The target is a DUF6915 domain-containing protein from Roseobacteraceae.

Target sequence: MAHPLHHAESSARKFGGDPADYQAIHDWFDASKEHLAFFTHRALRHHTQGIFEAERVFGACVTNGAGRNIPVRWIGEQHVKEDCQGLIPSMADWFKQIQPAPWMANGHIDRVAATPDGDPRDAWMADVASGNTILGFRDWMAATST

Starting binder sequence: MQRRIDYFKKSVDYDDLLPDEKAAYDYLMERLDEWMKTPEGQKIAYFLIYIFMVIYKLTRLLR

The two are predicted to dock like this:
């Protein structure tokens, strides 16, 4: 698994400029690491829709330190390919790979069982990290609860 | 407890889904009834609902 700085160095080798020109985009793809298990964090952004979202967050192009306009799509495709063995999965491809396994039943799940949606604070933190909300946790809970 | 799944279904405008979203949603709905029968299946179902909703909401905020 490549560190975000490693991806930025790869971008600089491919597109010119400096790693710093690309670091924010690569950090965005990996921002969910703080909240999700190692492999599963990639299901949030490492797919075709995540690349689409990156273009909305950062714009269609970035200008590197050498004055060249680099499509954000190319940087996103590079990031995802580097993490996914050369492939760019769809959302559905990720969902199909994340399957129930017997070891998942044996873990402690009292918190998940008591709140079938998992820990709602984790969902709130993901919304904050993705830019989906500016609400504090209690206000967020009220807006999304039934 | 079906309440969160009902909320998920009500929260998603199926006719507005992008092609990749629709494929993921259809797959999840196809598997959901079977997965809810076991603890491991329930964990995967709720995790994927969470993942879907994060992606879905962000895309709508950025549109």
């Amino acid at each position: 698994m490549a560190h975000p700085l490693h991806h930025a160095e790869s971008s600089a080798r491919k597109f010119g400029g400096d790693p710093a020109d690309y670091q924010a985009i690569h950090d965005w793809f990996d921002a969910s690491k703080e909240h999700l298990a190692f492999f599963t964090h990639r299901a949030l952004r490492h797919h075709t829709q995540g690349i689409f979202e990156a273009e909305r967050v950062f714009g269609a192009c970035v200008t590197n330190g050498a004055g060249r306009n680099i499509p954000v799509r190319w940087i996103g495709e590079q990031h995802v390919k580097e993490d996914c063995q050369g492939l760019i999965p769809s959302m559905a491809d990720w969902f199909k790979q994340i399957q129930p396994a017997p070891w998942m039943a044996n873990g402690h799940i009292d918190r998940v069982a008591a709140t079938p949606d998992g820990d709602p604070r984790d969902a709130w933190m993901a919304d904050v990290a993705s830019g989906n909300t500016i609400l504090g946790f209690r206000d967020w809970m009220a807006a999304t609860s039934t | 407890m079906q309440r969160r799944i009902d909320y998920f279904k009500k929260s998603v405008d199926y006719d507005d889904l992008l092609p990749d979203e629709k494929a993921a949603y259809d797959y999840l709905m196809e598997r959901l009834d079977e997965w809810m029968k076991t603890p491991e299946g329930q964990k995967i179902a709720y995790f994927l609902i969470y993942i879907f909703m994060v992606i879905y909401k962000l895309t709508r905020l950025l549109r």

Every structure and every effect on binding described here comes from computation, not from an experiment.

## Design 1: I44M

In the binder's third helix, I44 rests against the target's I98, Q99, P100 and M104. What happens when a flexible methionine takes its place?

Result: The predicted effect is negative. M44 meets the same residues, but the binder moves, losing hydrogen bonds from its Y27 to target Q99 and from its K43 to the target's M104 backbone. The stiffer isoleucine may hold the helix in place better.

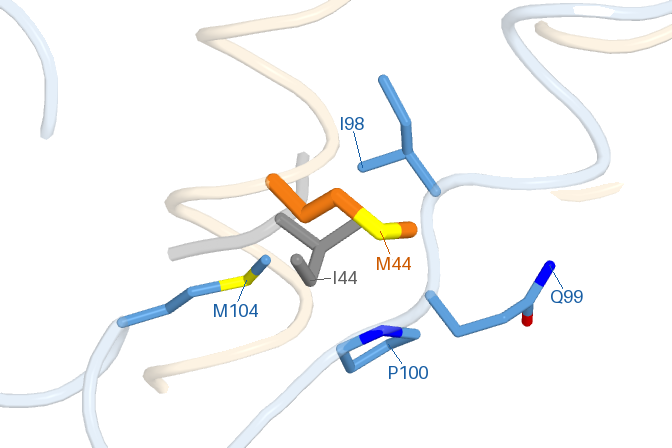
Substitution I44M, with the old side chain in gray, the new one in orange, and target I98, Q99, P100 and M104 in blue. Only one of the repeated predictions is pictured each time, with dashes for its possible hydrogen bonds; the text counts only contacts that most of the models share.

## Design 2: L48F

One turn along, binder L48 lies against the target's F95 and I98. How does an aromatic ring fare there?

Result: The predicted effect is strongly negative, and the binder cannot be placed reliably. With the neighboring side chains as they are, the ring may lack room.

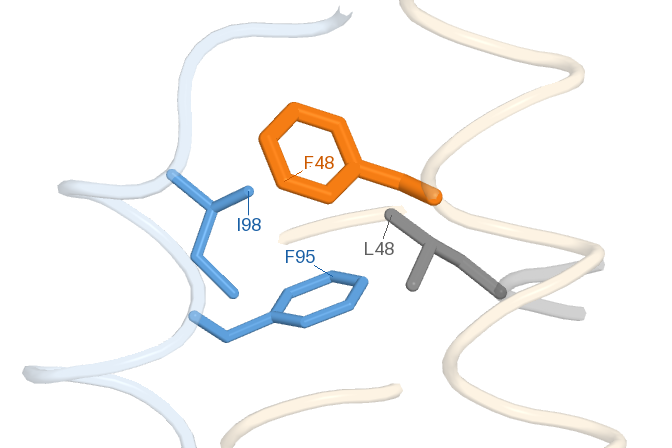
L48F beside target F95 and I98.

## Design 3: R4N, Y7Q, E40F, T59W

Binder R4 and Y7, in the first helix, graze target T144 and A143. In the third, E40 touches target P100, A101, M104 and A105, and T59 hydrogen-bonds to Q49 and E53. What do these substitutions do together?

Result: No dependable complex emerges, and the predicted effect is strongly negative. Bulky rings at interface positions 40 and 59 are plausible causes, though neither is tested alone.

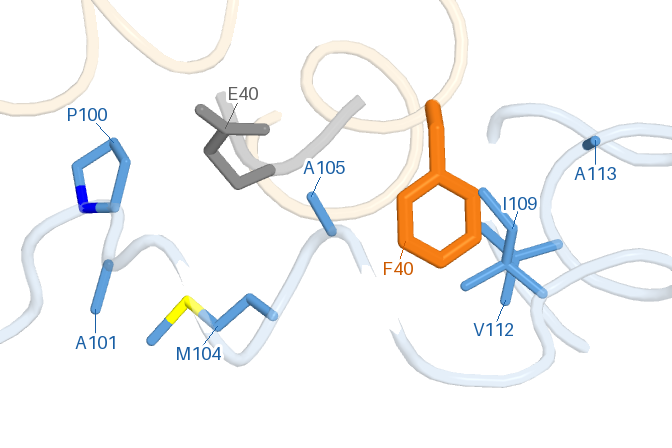
E40F, laid onto the earlier pose, near target P100, A101, M104 and A105.

## Design 4: I55N

Binder I55, in the third helix, contacts the target's Q49 and M91. What follows from making it polar?

Result: The predicted effect is positive, and I55N enters the baseline. N55 hydrogen-bonds to the backbone of target L44 and touches E53 and M91. The binder resettles, giving up the bond from its E21 to target Q49. The amide probably helps by satisfying a backbone group that isoleucine cannot pair with.

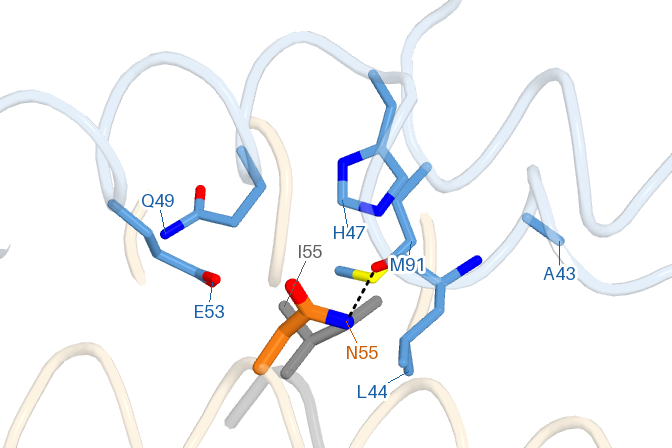
I55N among target L44, Q49, E53 and M91.

## Design 5: K43Y, F47L, L48F, V54Q

Along the binder's third helix, K43 hydrogen-bonds to the backbone of target M104 and A105. F47 touches target T40 and I98, L48 touches F95 and I98, and V54 touches L44. How does the combination compare with the baseline?

Result: Together they have a positive predicted effect, and all four are carried forward. Y43 lies against target M104, L47 against L36 and T40, F48 against F95 and I98, and Q54 against L44. Binder E21 regains its bond to target Q49, while binder Y27 loses its bond to Q99.

L48F was costly in the starting binder, so its surroundings appear to matter. The smaller L47 no longer touches target I98 and may leave room for the ring, but no single substitution can be credited.

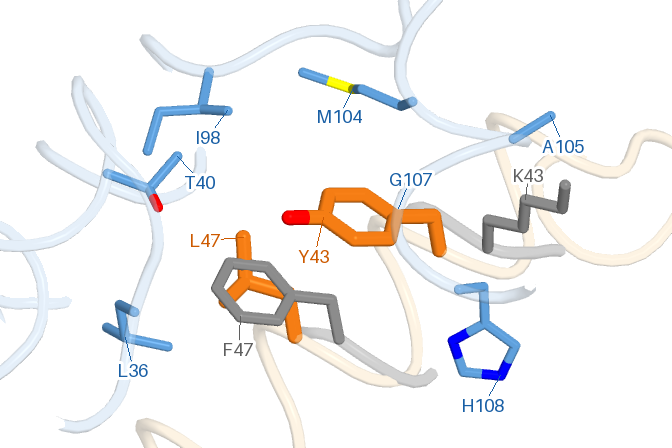
K43Y and F47L near target L36, T40, I98 and M104.

## Design 6: I51V

Binder I51 sits mid-helix among the target's L36, A43, L44, M91 and F95. What does removing one carbon do?

Result: This has a negative predicted effect. V51 still reaches target L44, M91 and F95, but not L36 or A43, and the binder shifts. Valine probably underfills this hydrophobic pocket.

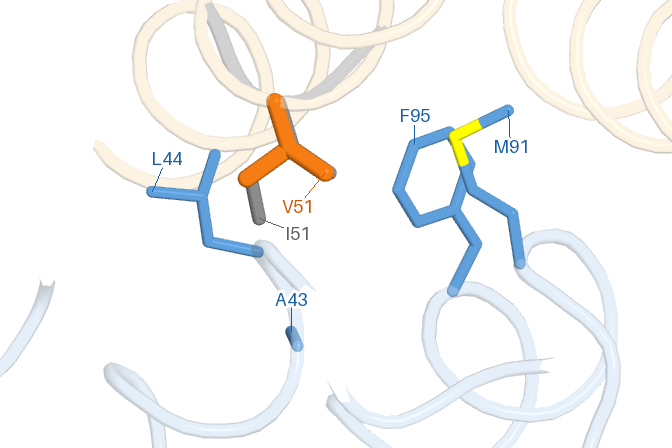
I51V, with the old binder laid onto the new pose, among target A43, L44, M91 and F95.

## Design 7: E40V

Near the start of the binder's third helix, E40 lies against target P100 and A101. How does a nonpolar side chain compare?

Result: The predicted effect is large and negative. V40 touches target P100, M104 and A105, while binder P39 loses A105 and binder I44 loses Q99. The contacts hardly explain so large a drop, though glutamate generally suits a helix's first turn better than valine does.

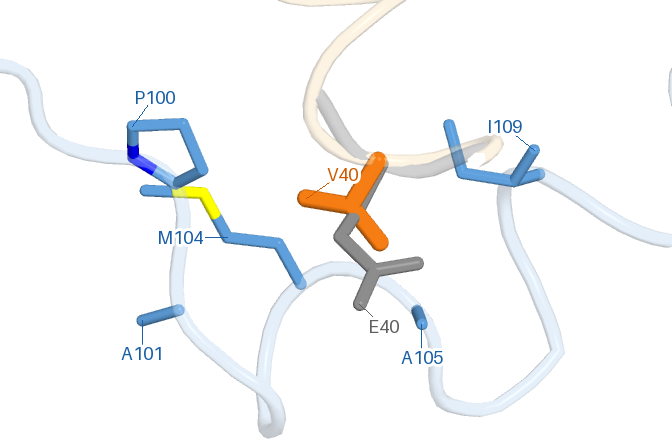
E40V, with the old binder laid onto the new pose, near target P100, A101, M104 and A105.

## Design 8: Y50T

Binder Y50, in the third helix, leans on L36 in a target loop. What changes with the much smaller threonine?

Result: The predicted effect is negative. The binder moves, T50 meets target M125 instead, and binder L47 also leaves L36. The ring seems to help hold the helix against that loop.

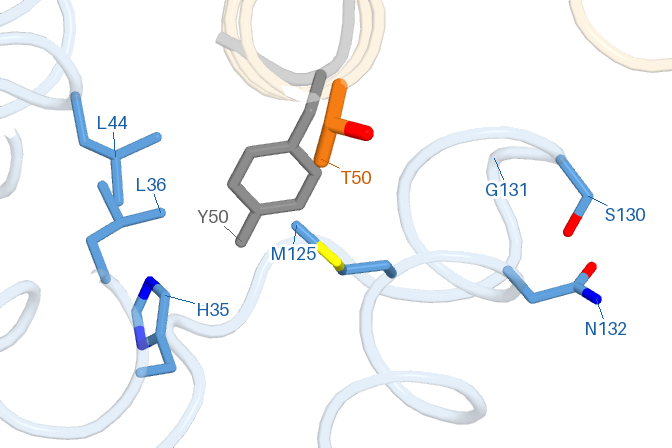
Y50T with target L36, M125 and nearby residues.

## Design 9: A24Q

In the binder's second helix, A24 faces the target's M91, A92 and F95. What does a longer, polar side chain do here?

Result: A strongly negative effect is predicted, with no trustworthy placement of the binder. The helices probably approach too closely to admit glutamine.

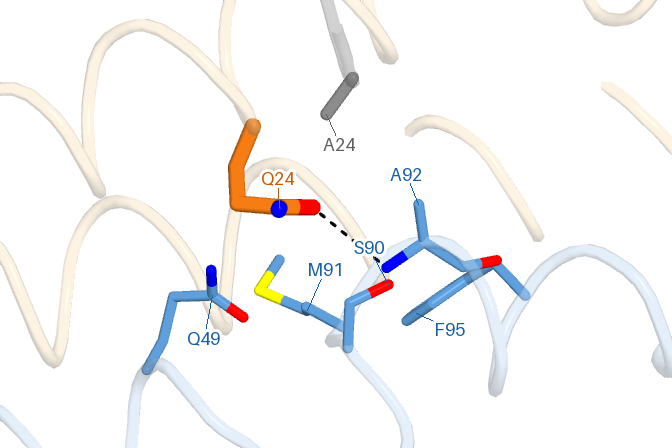
A24Q facing target M91, A92 and F95.

## Design 10: F8L

Binder F8, in the first helix, only brushes target I134. How does leucine compare?

Result: The predicted effect is about neutral, so the baseline keeps F8. L8 has no lasting contact with the target. As the binder moves, its R4 forms a salt bridge with target D110 and its E21 loses the bond to Q49. Position 8 appears peripheral.

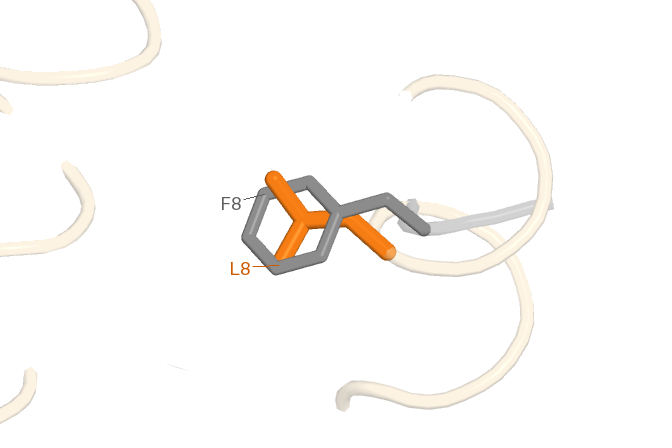
F8L, with the old binder laid onto the new pose and no target residue close enough to draw.

## Design 11: R3D, Y7F, E40Q, L62W

Binder R3 has no regular target partner, while Y7 touches target I134 and L135. E40 meets target P100 and A101, and L62, near the binder's end, meets R56. What is the joint effect?

Result: For this set, the predicted effect is negative. D3 and F7 stay clear of the target, Q40 adds target M104, and W62 adds V57. Losing the Y7 contacts or the E40 charge could be responsible, but these cannot be separated.

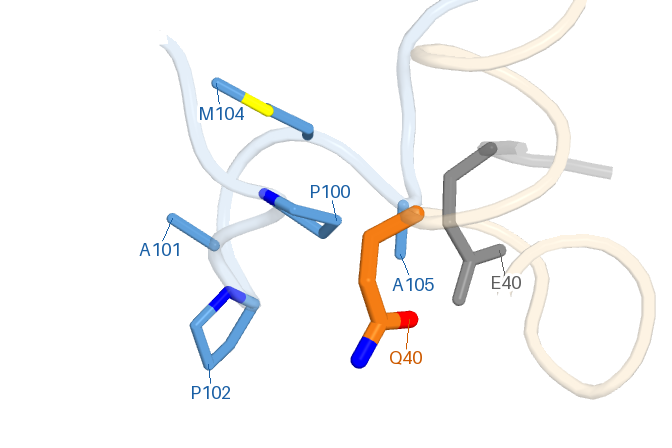
E40Q near target P100, A101 and M104.

## Design 12: F8L, E21Q, Y43F, Y50K

Binder F8 grazes target I134, and E21, in the second helix, hydrogen-bonds to Q49. Y43 rests on target M104 and Y50 on L36. How does the design fare with all four replaced?

Result: The predicted effect is strongly negative. F43 spreads over target W103, M104 and I109, but Q21 touches Q49 without a hydrogen bond, and L8 and K50 have no consistent partners. Binder N55 also loses its bond to the target's L44 backbone. Since F8L alone is neutral, the cost probably lies among the others.

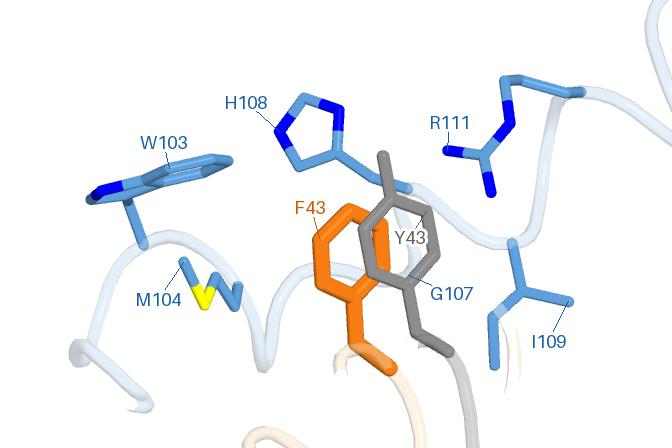
Y43F near target W103, M104 and I109.

## Design 13: R3Q, L18A, A24S, N55L

Binder R3 stays off the target, and L18, in a loop, skims target Q49. A24 faces target M91, A92 and F95, while N55 hydrogen-bonds with L44 and Q49. What do these substitutions bring?

Result: The model finds no convincing complex, and the predicted effect is strongly negative. Leucine cannot make asparagine's side-chain hydrogen bond, and serine puts a hydroxyl against a nonpolar patch. Either could contribute.

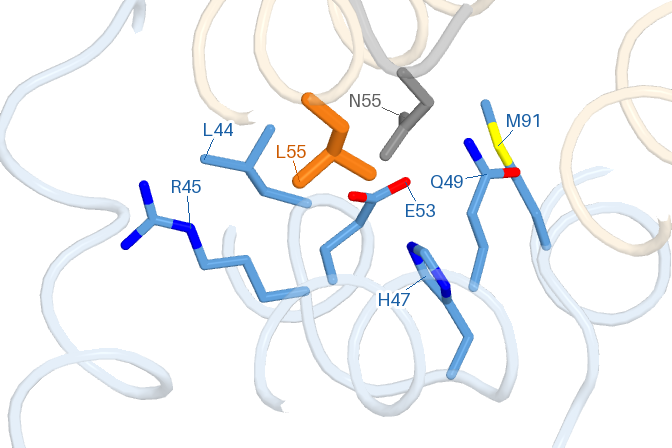
N55L among target L44, Q49, E53 and M91.

## Design 14: N55H

Besides its bonds with target L44 and Q49, binder N55 touches E53 and M91. How does histidine, also able to hydrogen-bond, compare?

Result: The predicted effect is negative, by a wide margin. H55 keeps the bond to the target's L44 backbone and adds bonds to H47 and E53, but leaves M91. The binder shifts, parting its E21 from target Q49 and its L47 from L36. The ring probably gains its bonds at the expense of the wider fit.

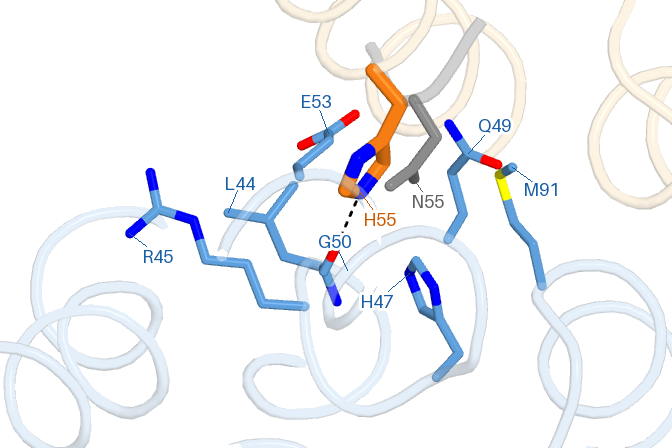
N55H among target L44, H47, Q49 and E53.

## Design 15: R3K, E21R, T59I, L62F

Binder R3 lacks a target partner, E21 hydrogen-bonds to target Q49, T59 bonds to both Q49 and E53, and L62 touches R56. What happens when they change together?

Result: The predicted effect is strongly negative, and the binder's position is uncertain. Removing the hydroxyl at 59 and reversing the charge at 21 may both disrupt the bonding around target Q49.

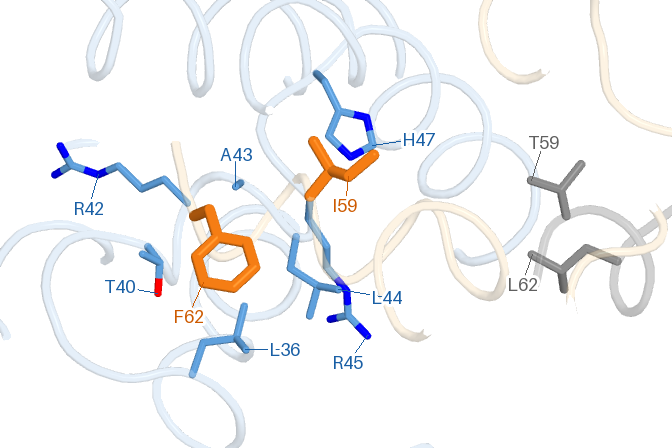
T59I and L62F, laid onto the earlier pose, with target residues including T40, L44, R45 and H47.

## Design 16: E21D, A24L, M53Q, L58K

Binder E21 bonds to target Q49, and A24 faces M91, A92 and F95. In the third helix, M53 grazes target I134 and L58 touches E53. How does this set compare with the baseline?

Result: A large negative effect is predicted, without a reliable docking arrangement. Crowding at position 24 would agree with A24Q, although the shorter D21 or the other substitutions may share the cost.

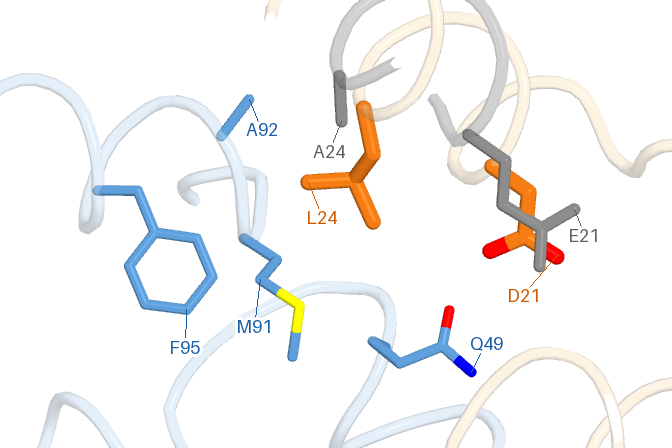
A24L and E21D near target Q49, M91, A92 and F95.

## Design 17: Y46H

Binder Y46, in the third helix, makes no persistent contact with the target. What does histidine do there?

Result: The predicted effect is essentially nil, and Y46 stays. H46 does not engage the target either, which likely explains the indifference.

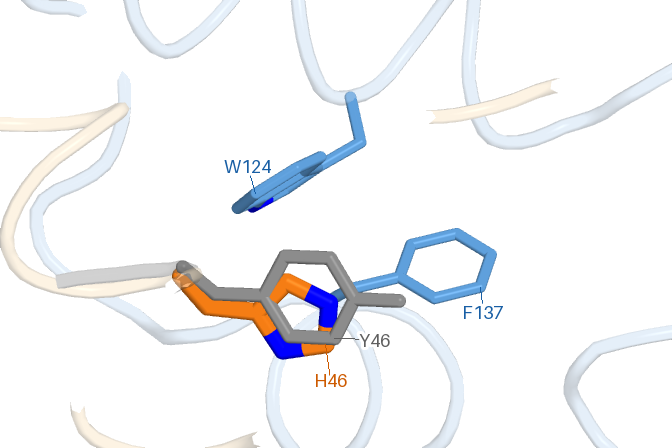
Y46H, with the old binder laid onto the new pose, and target W124 and F137.

## Design 18: F8L, L47M, K57G, L62I

Binder F8 and K57 both brush target I134. L47 touches target L36 and T40, and L62 touches R56. What is the effect of replacing them together?

Result: Here the predicted effect is negative. L8 is off the target, M47 trades target L36 for F38, G57 skims V128, and I62 keeps R56. The lost L36 contact may matter, as may glycine's tendency to loosen a helix.

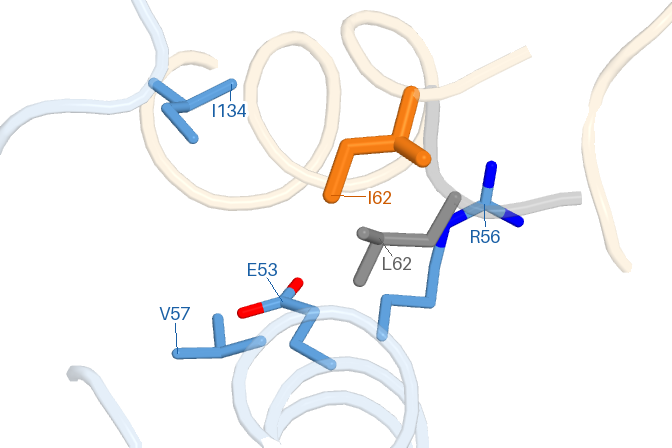
L62I near target E53, R56 and V57.

## Design 19: D20Q, A23Y, Y27E, F48Y

In the binder's second helix, D20 hydrogen-bonds to target T48, A23 grazes A92, and Y27 lies against F95 and K96. F48, in the third, touches target F95 and I98. How do these substitutions fare?

Result: The predicted effect is strongly negative. Y23 hydrogen-bonds to target K96, and Y48 to the backbone of W94, F95 and I98. However, Q20 loses the bond to target T48, and E27 loses F95. The new bonds may not repay these losses or the cost of burying a hydroxyl.

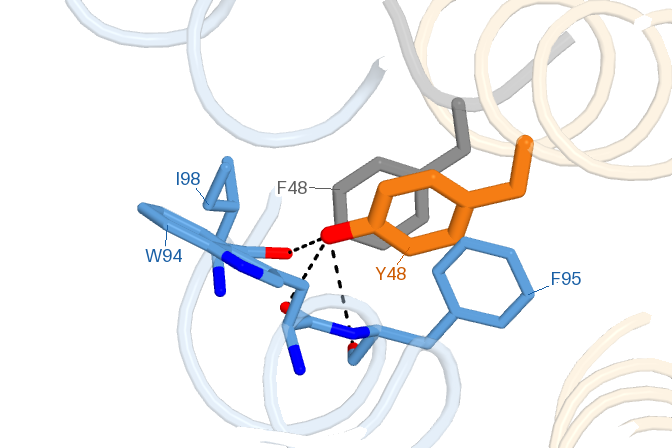
F48Y beside target W94, F95 and I98.

## What this target wants

Design 5 is the best overall, carrying K43Y, F47L, L48F, V54Q and I55N. Its modelled interface is confident, and the predicted effect relative to the start is strongly positive.

Final binder sequence: MQRRIDYFKKSVDYDDLLPDEKAAYDYLMERLDEWMKTPEGQYIAYLFIYIFMQNYKLTRLLR

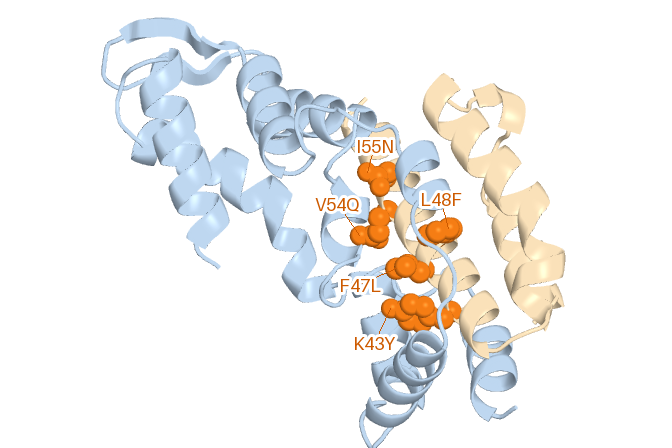
The final complex, with the target in pale blue, the binder in pale orange, and side chains that differ from the start as orange spheres.

The predictions favor a closely fitted hydrophobic core. Binder I51 fills the space among target L36, A43, L44, M91 and F95, and binder I44 rests by P100 and M104. Position 24 favors tiny alanine against target M91, A92 and F95, while position 50 favors tyrosine against L36. Binder Y43, L47, F48 and Q54 are supported only as a group.

Beside the core, the predictions favor a compact asparagine at binder position 55, bonded to the target's L44 backbone. They also favor keeping binder E40 and, on less direct evidence, the hydrogen bonds from binder D20, E21 and T59 to target T48, Q49 and E53. Binder positions 8 and 46 tolerate the changes tried.

The predictions disfavor enlarging position 24, shrinking 50 or 51, and introducing valine at 40, methionine at 44, histidine at 55, or phenylalanine at 48 on its own. Extra hydrogen bonds are not expected to help when they disturb the surrounding fit.